Side-chain replacements in a nanobody modelled against a DUF3127 domain-containing protein

The target was a DUF3127 domain-containing protein from the PVC group: MAAIYEYTGVVEKVLQLQTFASGFTKRDVVMTDDVGAESKWPNHIAFTFKKDAASMLDTVREGQRAKIRFAIDGREWTNPQGQVKYFTDLTGLKIEVLNADGSSTEPVPAPAEPDFPEDAGAIDDMPF

The starting nanobody, numbered sequentially along its chain, was: EVQLVESGGGLVQPGGSLRLSCTTSTSIRRFLLVGWYRQAPGKQRELVASIDSDGDTGYADSMKGRFTISRDNARNTVFLEMNNLTTEDTAVYYCNAYEYISAGNAEEYWGQGTQVTVSS

Predicted starting complex, target first:
């Protein structure tokens, strides 16, 4: 059983659904750094949502902050000449949008510390 | 639907040259490997040359450096330059490609073929 990892970042691009002759479907989302303009070399990481999981991206939009749970799928492919190449997919299992639609940290009117780092408050988990 | 369209075949004299083209209907960057096979009458289809997404090339041993495969990503096209042709090169040449699906999985496509005839 593959380990499950998490990545938090900003949705850079949601690619079109790909349908193959075999009937297999997938959809990629490209994520970039949550650190904004501070990064000199931002990540551009494709996560692949396969088959029924592809529909989880239907409500995901560019610019949203999101958390992806994913597995790392690494396999070899042998071409017809017998040469082996190794390929890695980041297979999306779940995506949660973290801005105003459901993960609101609705301000409590009570005093807040003016100088605290952003914190994951109450978690409103929207499964896809 | 992925389509592979070959062109550039025809009649050529021994010692001559031809350049075959295979144009993909989708971005060529989606393919792990694009290559050329040929089939002469009464013979089995055999690999001629291939080029992968990194630009690494492979050739069947019998081609002896007479053939060169290359790709042009902007035009979604793979070329086979064939030099010093002999009558033994007479065959239908087929474009073949493997589209990346997922880690360890690819989908294979074939073109309809283009005839190359080497005759005086």
């Amino acid at each position: 059983m593959a380990a499950i990892y998490e990545y938090t970042g900003v949705v850079e691009k949601v690619l079109q659904l790909q349908t193959f002759a075999s009937g297999f479907t997938k959809r990629d989302v490209v994520m970039t750094d949550d650190v904004g303009a501070e990064s000199k070399w931002p990540n551009h990481i494709a996560f692949t949502f396969k088959k029924d999981a592809a529909s989880m991206l239907d409500t995901v939009r560019e610019g949203q902050r999101a958390k992806i749970r994913f597995a790392i799928d690494g396999r070899e492919w042998t071409n017809p000449q017998g040469q082996v190449k190794y390929f890695t997919d980041l297979t999306g299992l779940k995506i949660e949008v973290l801005n105003a639609d459901g993960s609101s940290t609705e301000p409590v009117p009570a005093p807040a510390e003016p100088d605290f780092p952003e914190d994951a408050g109450a978690i409103d988990d929207m499964p896809f | 639907e992925v389509q592979l369209v070959e062109s550039g075949g025809g009649l050529v004299q021994p010692g001559g040259s031809l350049r075959l083209s295979c144009t993909t209907s989708t971005s060529i960057r989606r393919f792990l490997l694009v290559g050329w096979y040929r089939q002469a009458p009464g013979k089995q289809r055999e690999l001629v040359a291939s080029i992968d997404s990194d630009g690494d090339t492979g050739y069947a041993d019998s081609m002896k450096g007479r053939f060169t495969i290359s790709r042009d990503n902007a035009r979604n096209t793979v070329f086979l330059e064939m030099n010093n042709l002999t009558t033994e090169d007479t065959a239908v040449y087929y474009c073949n490609a493997y589209e990346y699906i997922s880690a360890g999985n690819a989908e294979e496509y074939w073109g309809q073929g283009t005839q190359v005839t080497v005759s005086s």

Nothing was measured in the laboratory, and every structure and effect described here is a computational prediction.

Introduced into the starting nanobody, which served as the first template, A103->F was predicted to be a setback for binding. In CDR3 of the binder, A103 had rested against the target's strand residues D73, R75, F87 and D89, with a backbone hydrogen bond to D89. The mutant could not be placed reliably on the target, so its contacts were unknown. A phenyl ring probably needed more room than this close approach allowed.

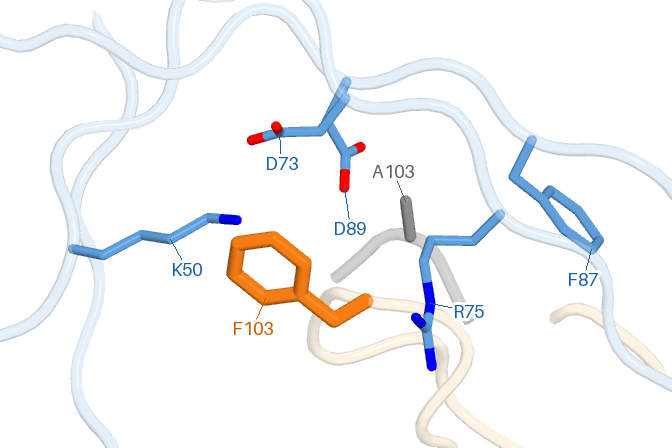
The A103->F replacement, with the old side chain in gray, the new one in orange and target residues K50, D73, R75, F87 and D89 in blue. Each close-up shows one of several predicted models, with close polar atoms joined by dashes; the discussion ignores those that don't recur across predictions.

I101->F, also in CDR3, yielded a mutant expected to grip the target less firmly than the template. The isoleucine had lain against the target's F20 and F24 while its backbone formed a hydrogen bond to K26. With phenylalanine, the position of the binder became uncertain. Aromatic neighbours can welcome another ring, but here the larger side chain may have been hard to accommodate.

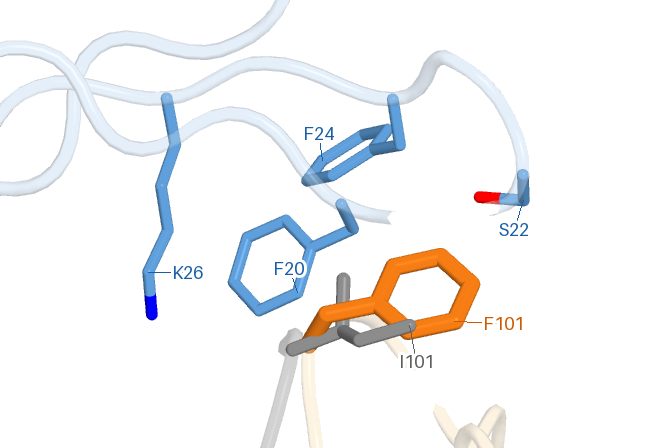
I101->F laid onto the template's pose, beside target residues F20, S22, F24 and K26.

The A103->W replacement reduced the predicted affinity for the target. As with phenylalanine, no dependable arrangement of the complex emerged. The two results together suggested that a bulky ring was unsuited to a place where the binder's main chain came within hydrogen-bonding distance of the target's D89.

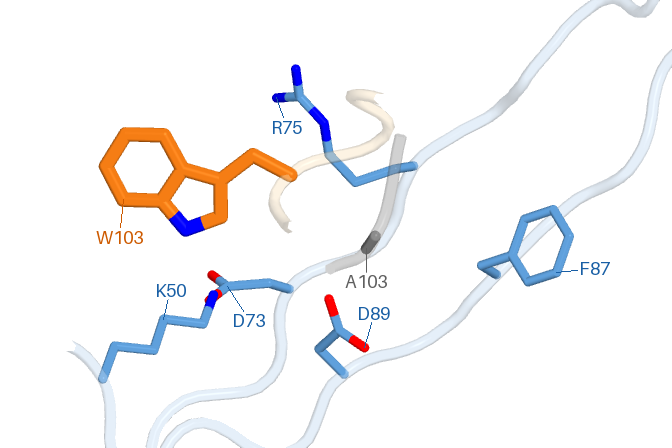
A103->W among target residues K50, D73, R75, F87 and D89.

In terms of predicted binding, E107->H made the mutant inferior to the template. This CDR3 glutamate had sat against the target loop residues A21 and S22 and hydrogen-bonded to their backbone. A carboxylate is a good acceptor for backbone amides, and a largely neutral histidine ring may have been a poor substitute, although the modelled complex was too uncertain to show this.

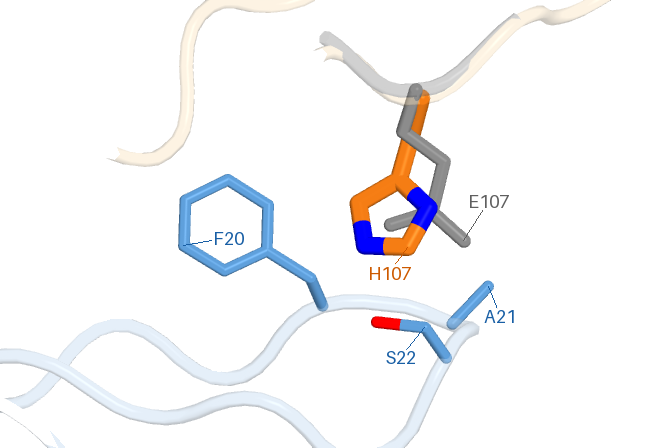
E107->H laid onto the template's pose, near target residues F20, A21 and S22.

Following L32->Y in CDR1, the binder was predicted to bind much more weakly. The leucine had made nonpolar contact with the target's W77 and F87, whereas the mutant found no convincing position. Tyrosine is longer, flatter and tipped with a hydroxyl group, any of which could have spoiled the fit against those rings.

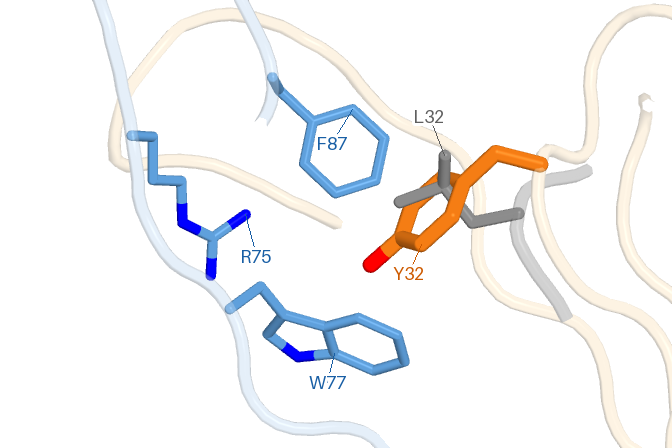
L32->Y beside target residues R75, W77 and F87.

With E107->I in place, the template was expected to remain the better binder. The mutant's placement was again unreliable, and an isoleucine side chain cannot form the hydrogen bonds that glutamate had made to the target's A21 and S22. Since histidine had also fared worse, this loop appeared to prefer a flexible, acidic partner.

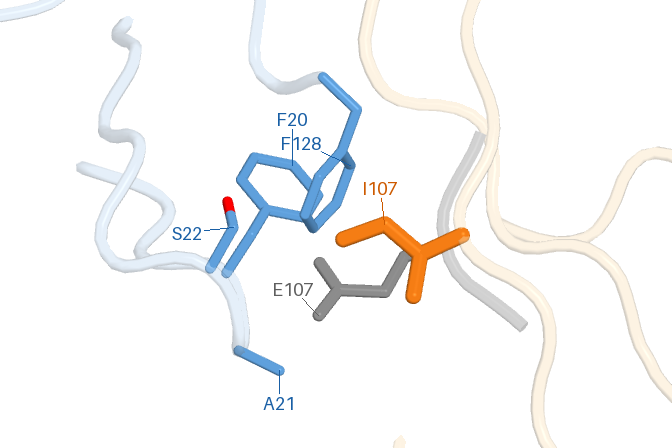
E107->I near target residues F20, A21, S22 and F128.

Introduced into the template, L32->F was a predicted setback for binding, though a smaller one than tyrosine. The leucine's contact with the target's W77 and F87 gave way to a poorly defined complex. The hydroxyl group therefore could not be the whole explanation for the tyrosine result, and the size or shape of the ring itself probably mattered.

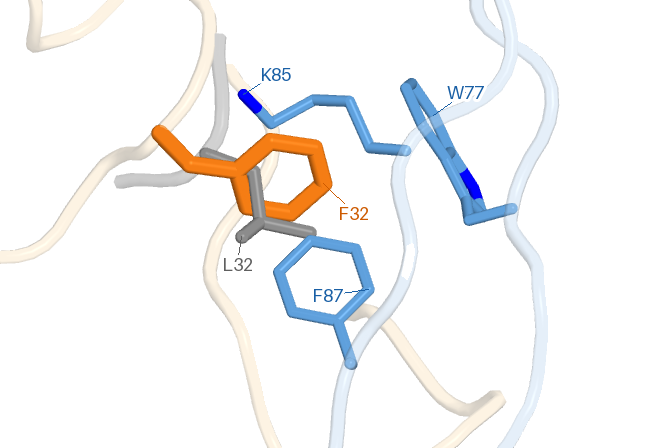
L32->F beside target residues W77, K85 and F87.

I101->V yielded a mutant predicted to grip the target far more firmly, and it became the new template. Valine kept both the contact with the target's F20 and F24 and the backbone hydrogen bond to K26, so the contacts alone did not explain the gain. Taken with the phenylalanine result, it suggested a tight site in which a branched side chain shorter by one carbon settled more easily.

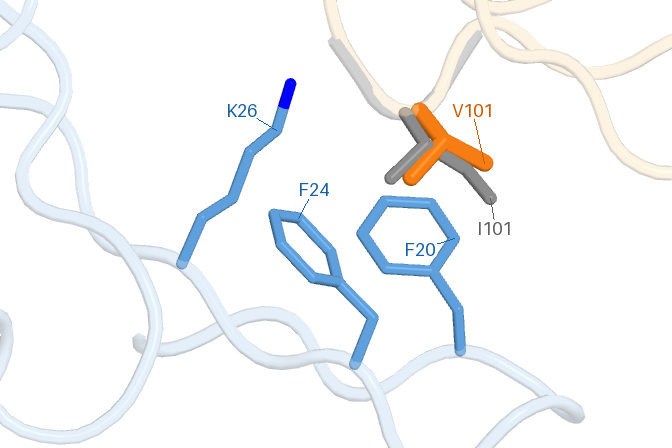
I101->V against target residues F20, F24 and K26.

The D52->R replacement in CDR2 greatly reduced the predicted affinity. The aspartate had formed a salt bridge with the target's K85, while arginine only grazed Q83. The neighbouring bridge between the binder's D54 and K85 disappeared as well. A positive charge brought close to the lysine presumably repelled it and disturbed this part of the interface.

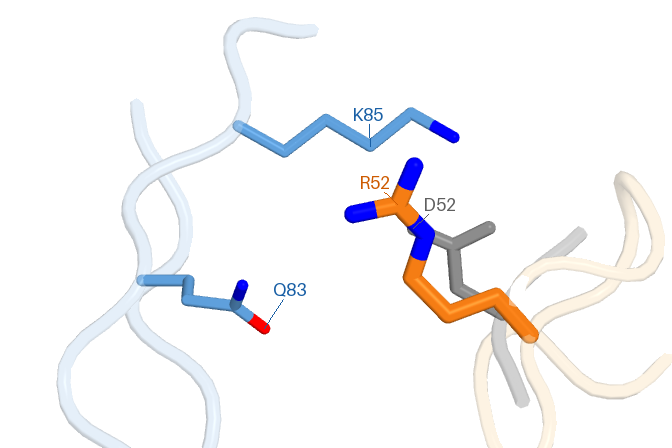
D52->R near target residues Q83 and K85.

In terms of modelled binding, S102->A left the mutant inferior to the template. Both serine and alanine at this CDR3 position made only marginal contact with the target's K50 and D89, which left the decline unexplained. The hydroxyl may have suited these charged surroundings or helped to shape the loop.

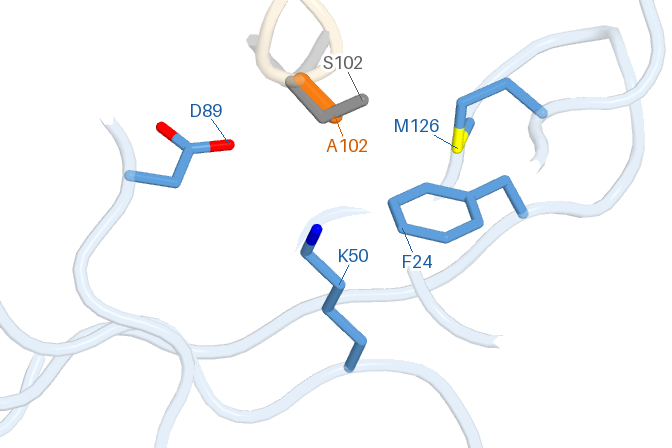
S102->A near target residues F24, K50, D89 and M126.

Following S53->G in CDR2, the binder was expected to bind about as strongly as before, and the template kept its serine. Neither residue had a persistent contact with the target, consistent with a side chain that contributed little in this pose.

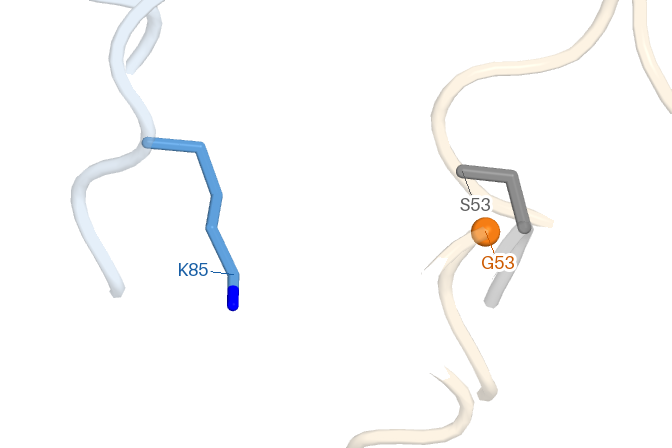
S53->G with target residue K85.

With Y100->S in CDR3, the template was predicted to remain by far the better binder. The tyrosine had leaned on the target's F87 and hydrogen-bonded to D89. Serine did neither and merely brushed F20 and K26. Although it also carries a hydroxyl, it apparently lacked both the reach and the nonpolar surface that this site required.

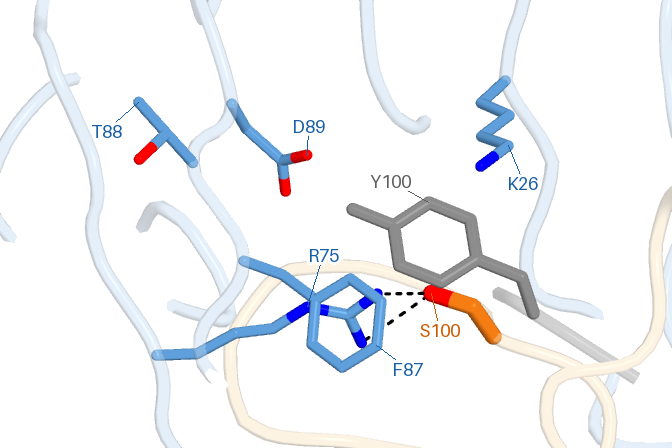
Y100->S among target residues K26, R75, F87, T88 and D89.

Introduced into the template, D52->W was a large predicted improvement for binding, and the mutant, which retained V101, became the next template. In place of the aspartate's salt bridge to the target's K85, tryptophan lay across W77, N79, Q83 and K85 and hydrogen-bonded to Q83. The binder shifted on the target, bringing its R29 against D124 and its D56 against K85, while its E107 lost a contact with F20. A negative charge at position 52 was thus dispensable. The broad indole probably gained more by covering this surface, including the lysine's aliphatic stem, than the salt bridge had provided, and it did so without arginine's positive charge.

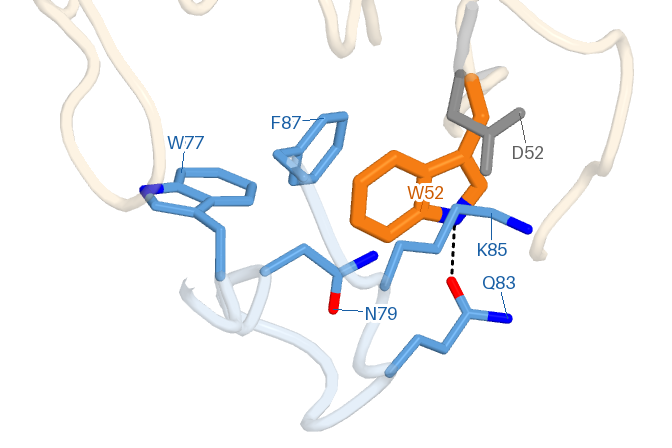
D52->W, with the earlier binder laid onto the new pose, beside target residues W77, N79, Q83, K85 and F87.

S50->L in CDR2 yielded a mutant expected to grip the target far less firmly than the template. The serine had hydrogen-bonded to Q81 in a target loop, and with leucine the complex could no longer be modelled with confidence. The larger, nonpolar side chain could not make that bond and may also have crowded the loop.

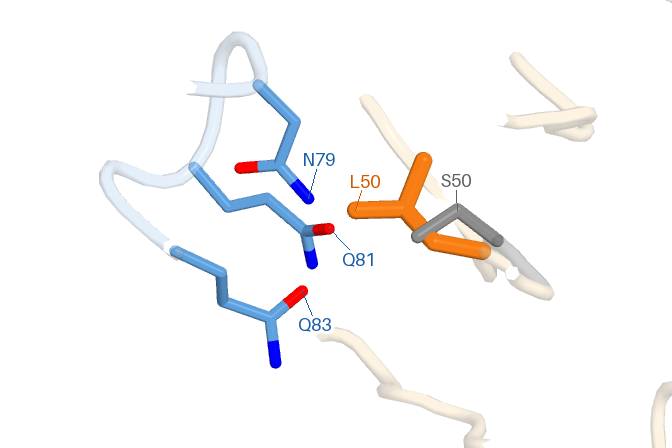
S50->L laid onto the template's pose, near target residues N79, Q81 and Q83.

The Y100->S replacement, now made in the template carrying W52, again greatly reduced the predicted affinity. Here the tyrosine had contacted the target's F128 as well as F87 and still hydrogen-bonded to D89, whereas serine only skimmed F20 and K26. The pose moved, separating the binder's R29 from D124, Y98 from P80 and A106 from W77, although its E107 regained contact with F20. The tyrosine therefore seemed to help position the whole binder.

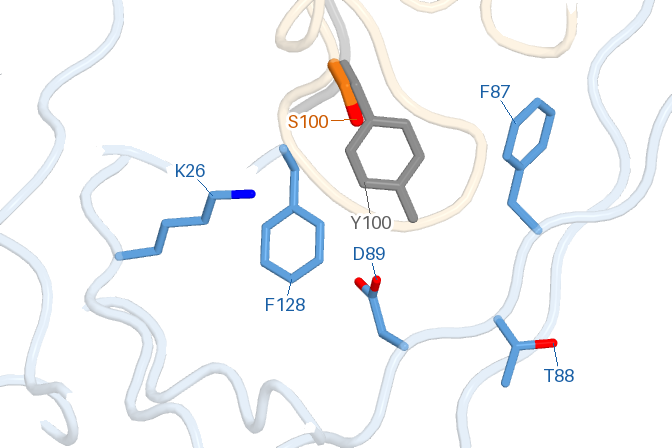
Y100->S in the W52 template, among target residues K26, F87, T88, D89 and F128.

In terms of predicted binding, Y100->M made the mutant inferior to the template, though less severely than serine had. Methionine preserved the contact with the target's F87 but lost both F128 and the hydrogen bond to D89, and the binder's R29 again parted from D124. A long nonpolar side chain could apparently do part of the tyrosine's work, but did not replace its ring and hydroxyl.

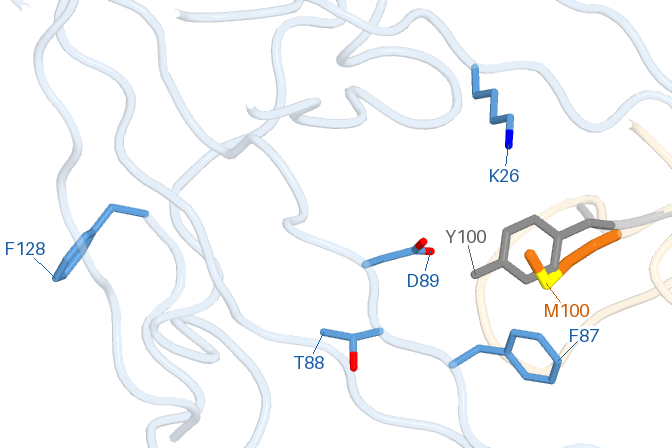
Y100->M among target residues K26, F87, T88, D89 and F128.

Following R30->N in CDR1, the binder was predicted to bind about as strongly as before, and the template was retained. The arginine had rested on I123 in a target helix, whereas asparagine made no lasting contact. The binder's R29 left D124 and its S50 lost the hydrogen bond to Q81, while its D54 came to lie against K85. These changes may have offset one another, or the lost contacts may have contributed little. In particular, the result suggested that the missing hydrogen bond was not the sole reason for the earlier decline with leucine at position 50.

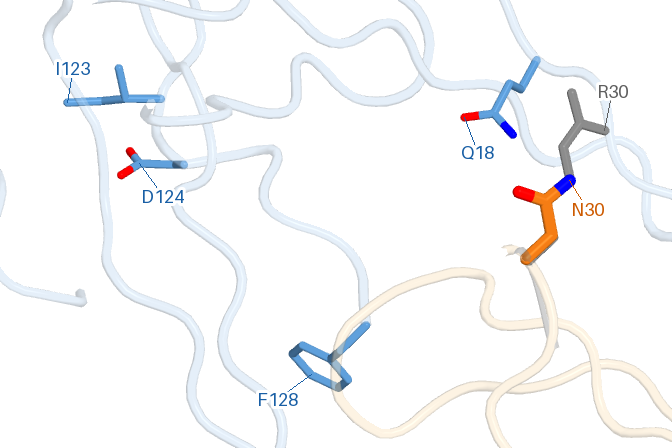
R30->N near target residues Q18, I123, D124 and F128.

The best design overall carried D52->W + I101->V. It was predicted to bind far better than the starting nanobody, and its interface was modelled with confidence.

Its sequence was: EVQLVESGGGLVQPGGSLRLSCTTSTSIRRFLLVGWYRQAPGKQRELVASIWSDGDTGYADSMKGRFTISRDNARNTVFLEMNNLTTEDTAVYYCNAYEYVSAGNAEEYWGQGTQVTVSS

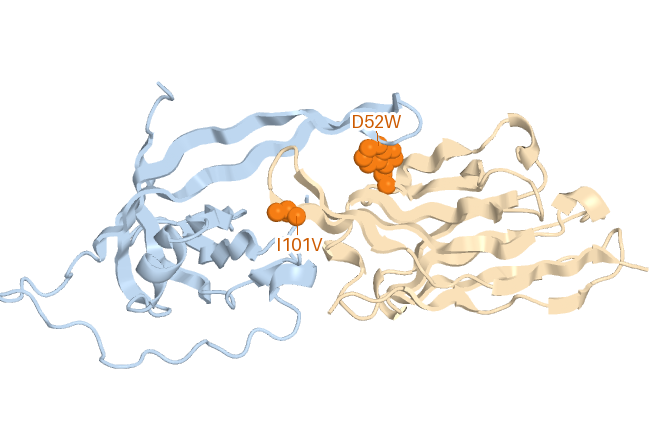
The whole final complex, with the target in pale blue, the binder in pale orange and the side chains that differ from the start as orange spheres.

Overall, the predictions favored a binder that covered the target's exposed aromatic residues with side chains of closely matched size. In CDR3, this meant a small branched valine at 101 against the target's F20 and F24, and an alanine at 103 close to F87 and D89, each with a backbone hydrogen bond to the target. Tyrosine was preferred at 100, where it reached F87, F128 and D89, and leucine at 32 in CDR1, against W77 and F87. Position 52 in CDR2 was best filled by tryptophan, spanning the target's W77, N79, Q83 and K85, while the binder's D54 and D56 supplied salt bridges to that lysine.

Around these contacts, the predictions favored keeping the binder's E107 at the target's A21 and S22 loop, a small polar serine at 50 near Q81 and, for less evident reasons, serine at 102. Positions 30 and 53 each tolerated the replacement tried. The changes to avoid were aromatic rings at 32, 101 or 103, a positive charge at 52, leucine at 50, and loss of either the tyrosine at 100 or the glutamate at 107.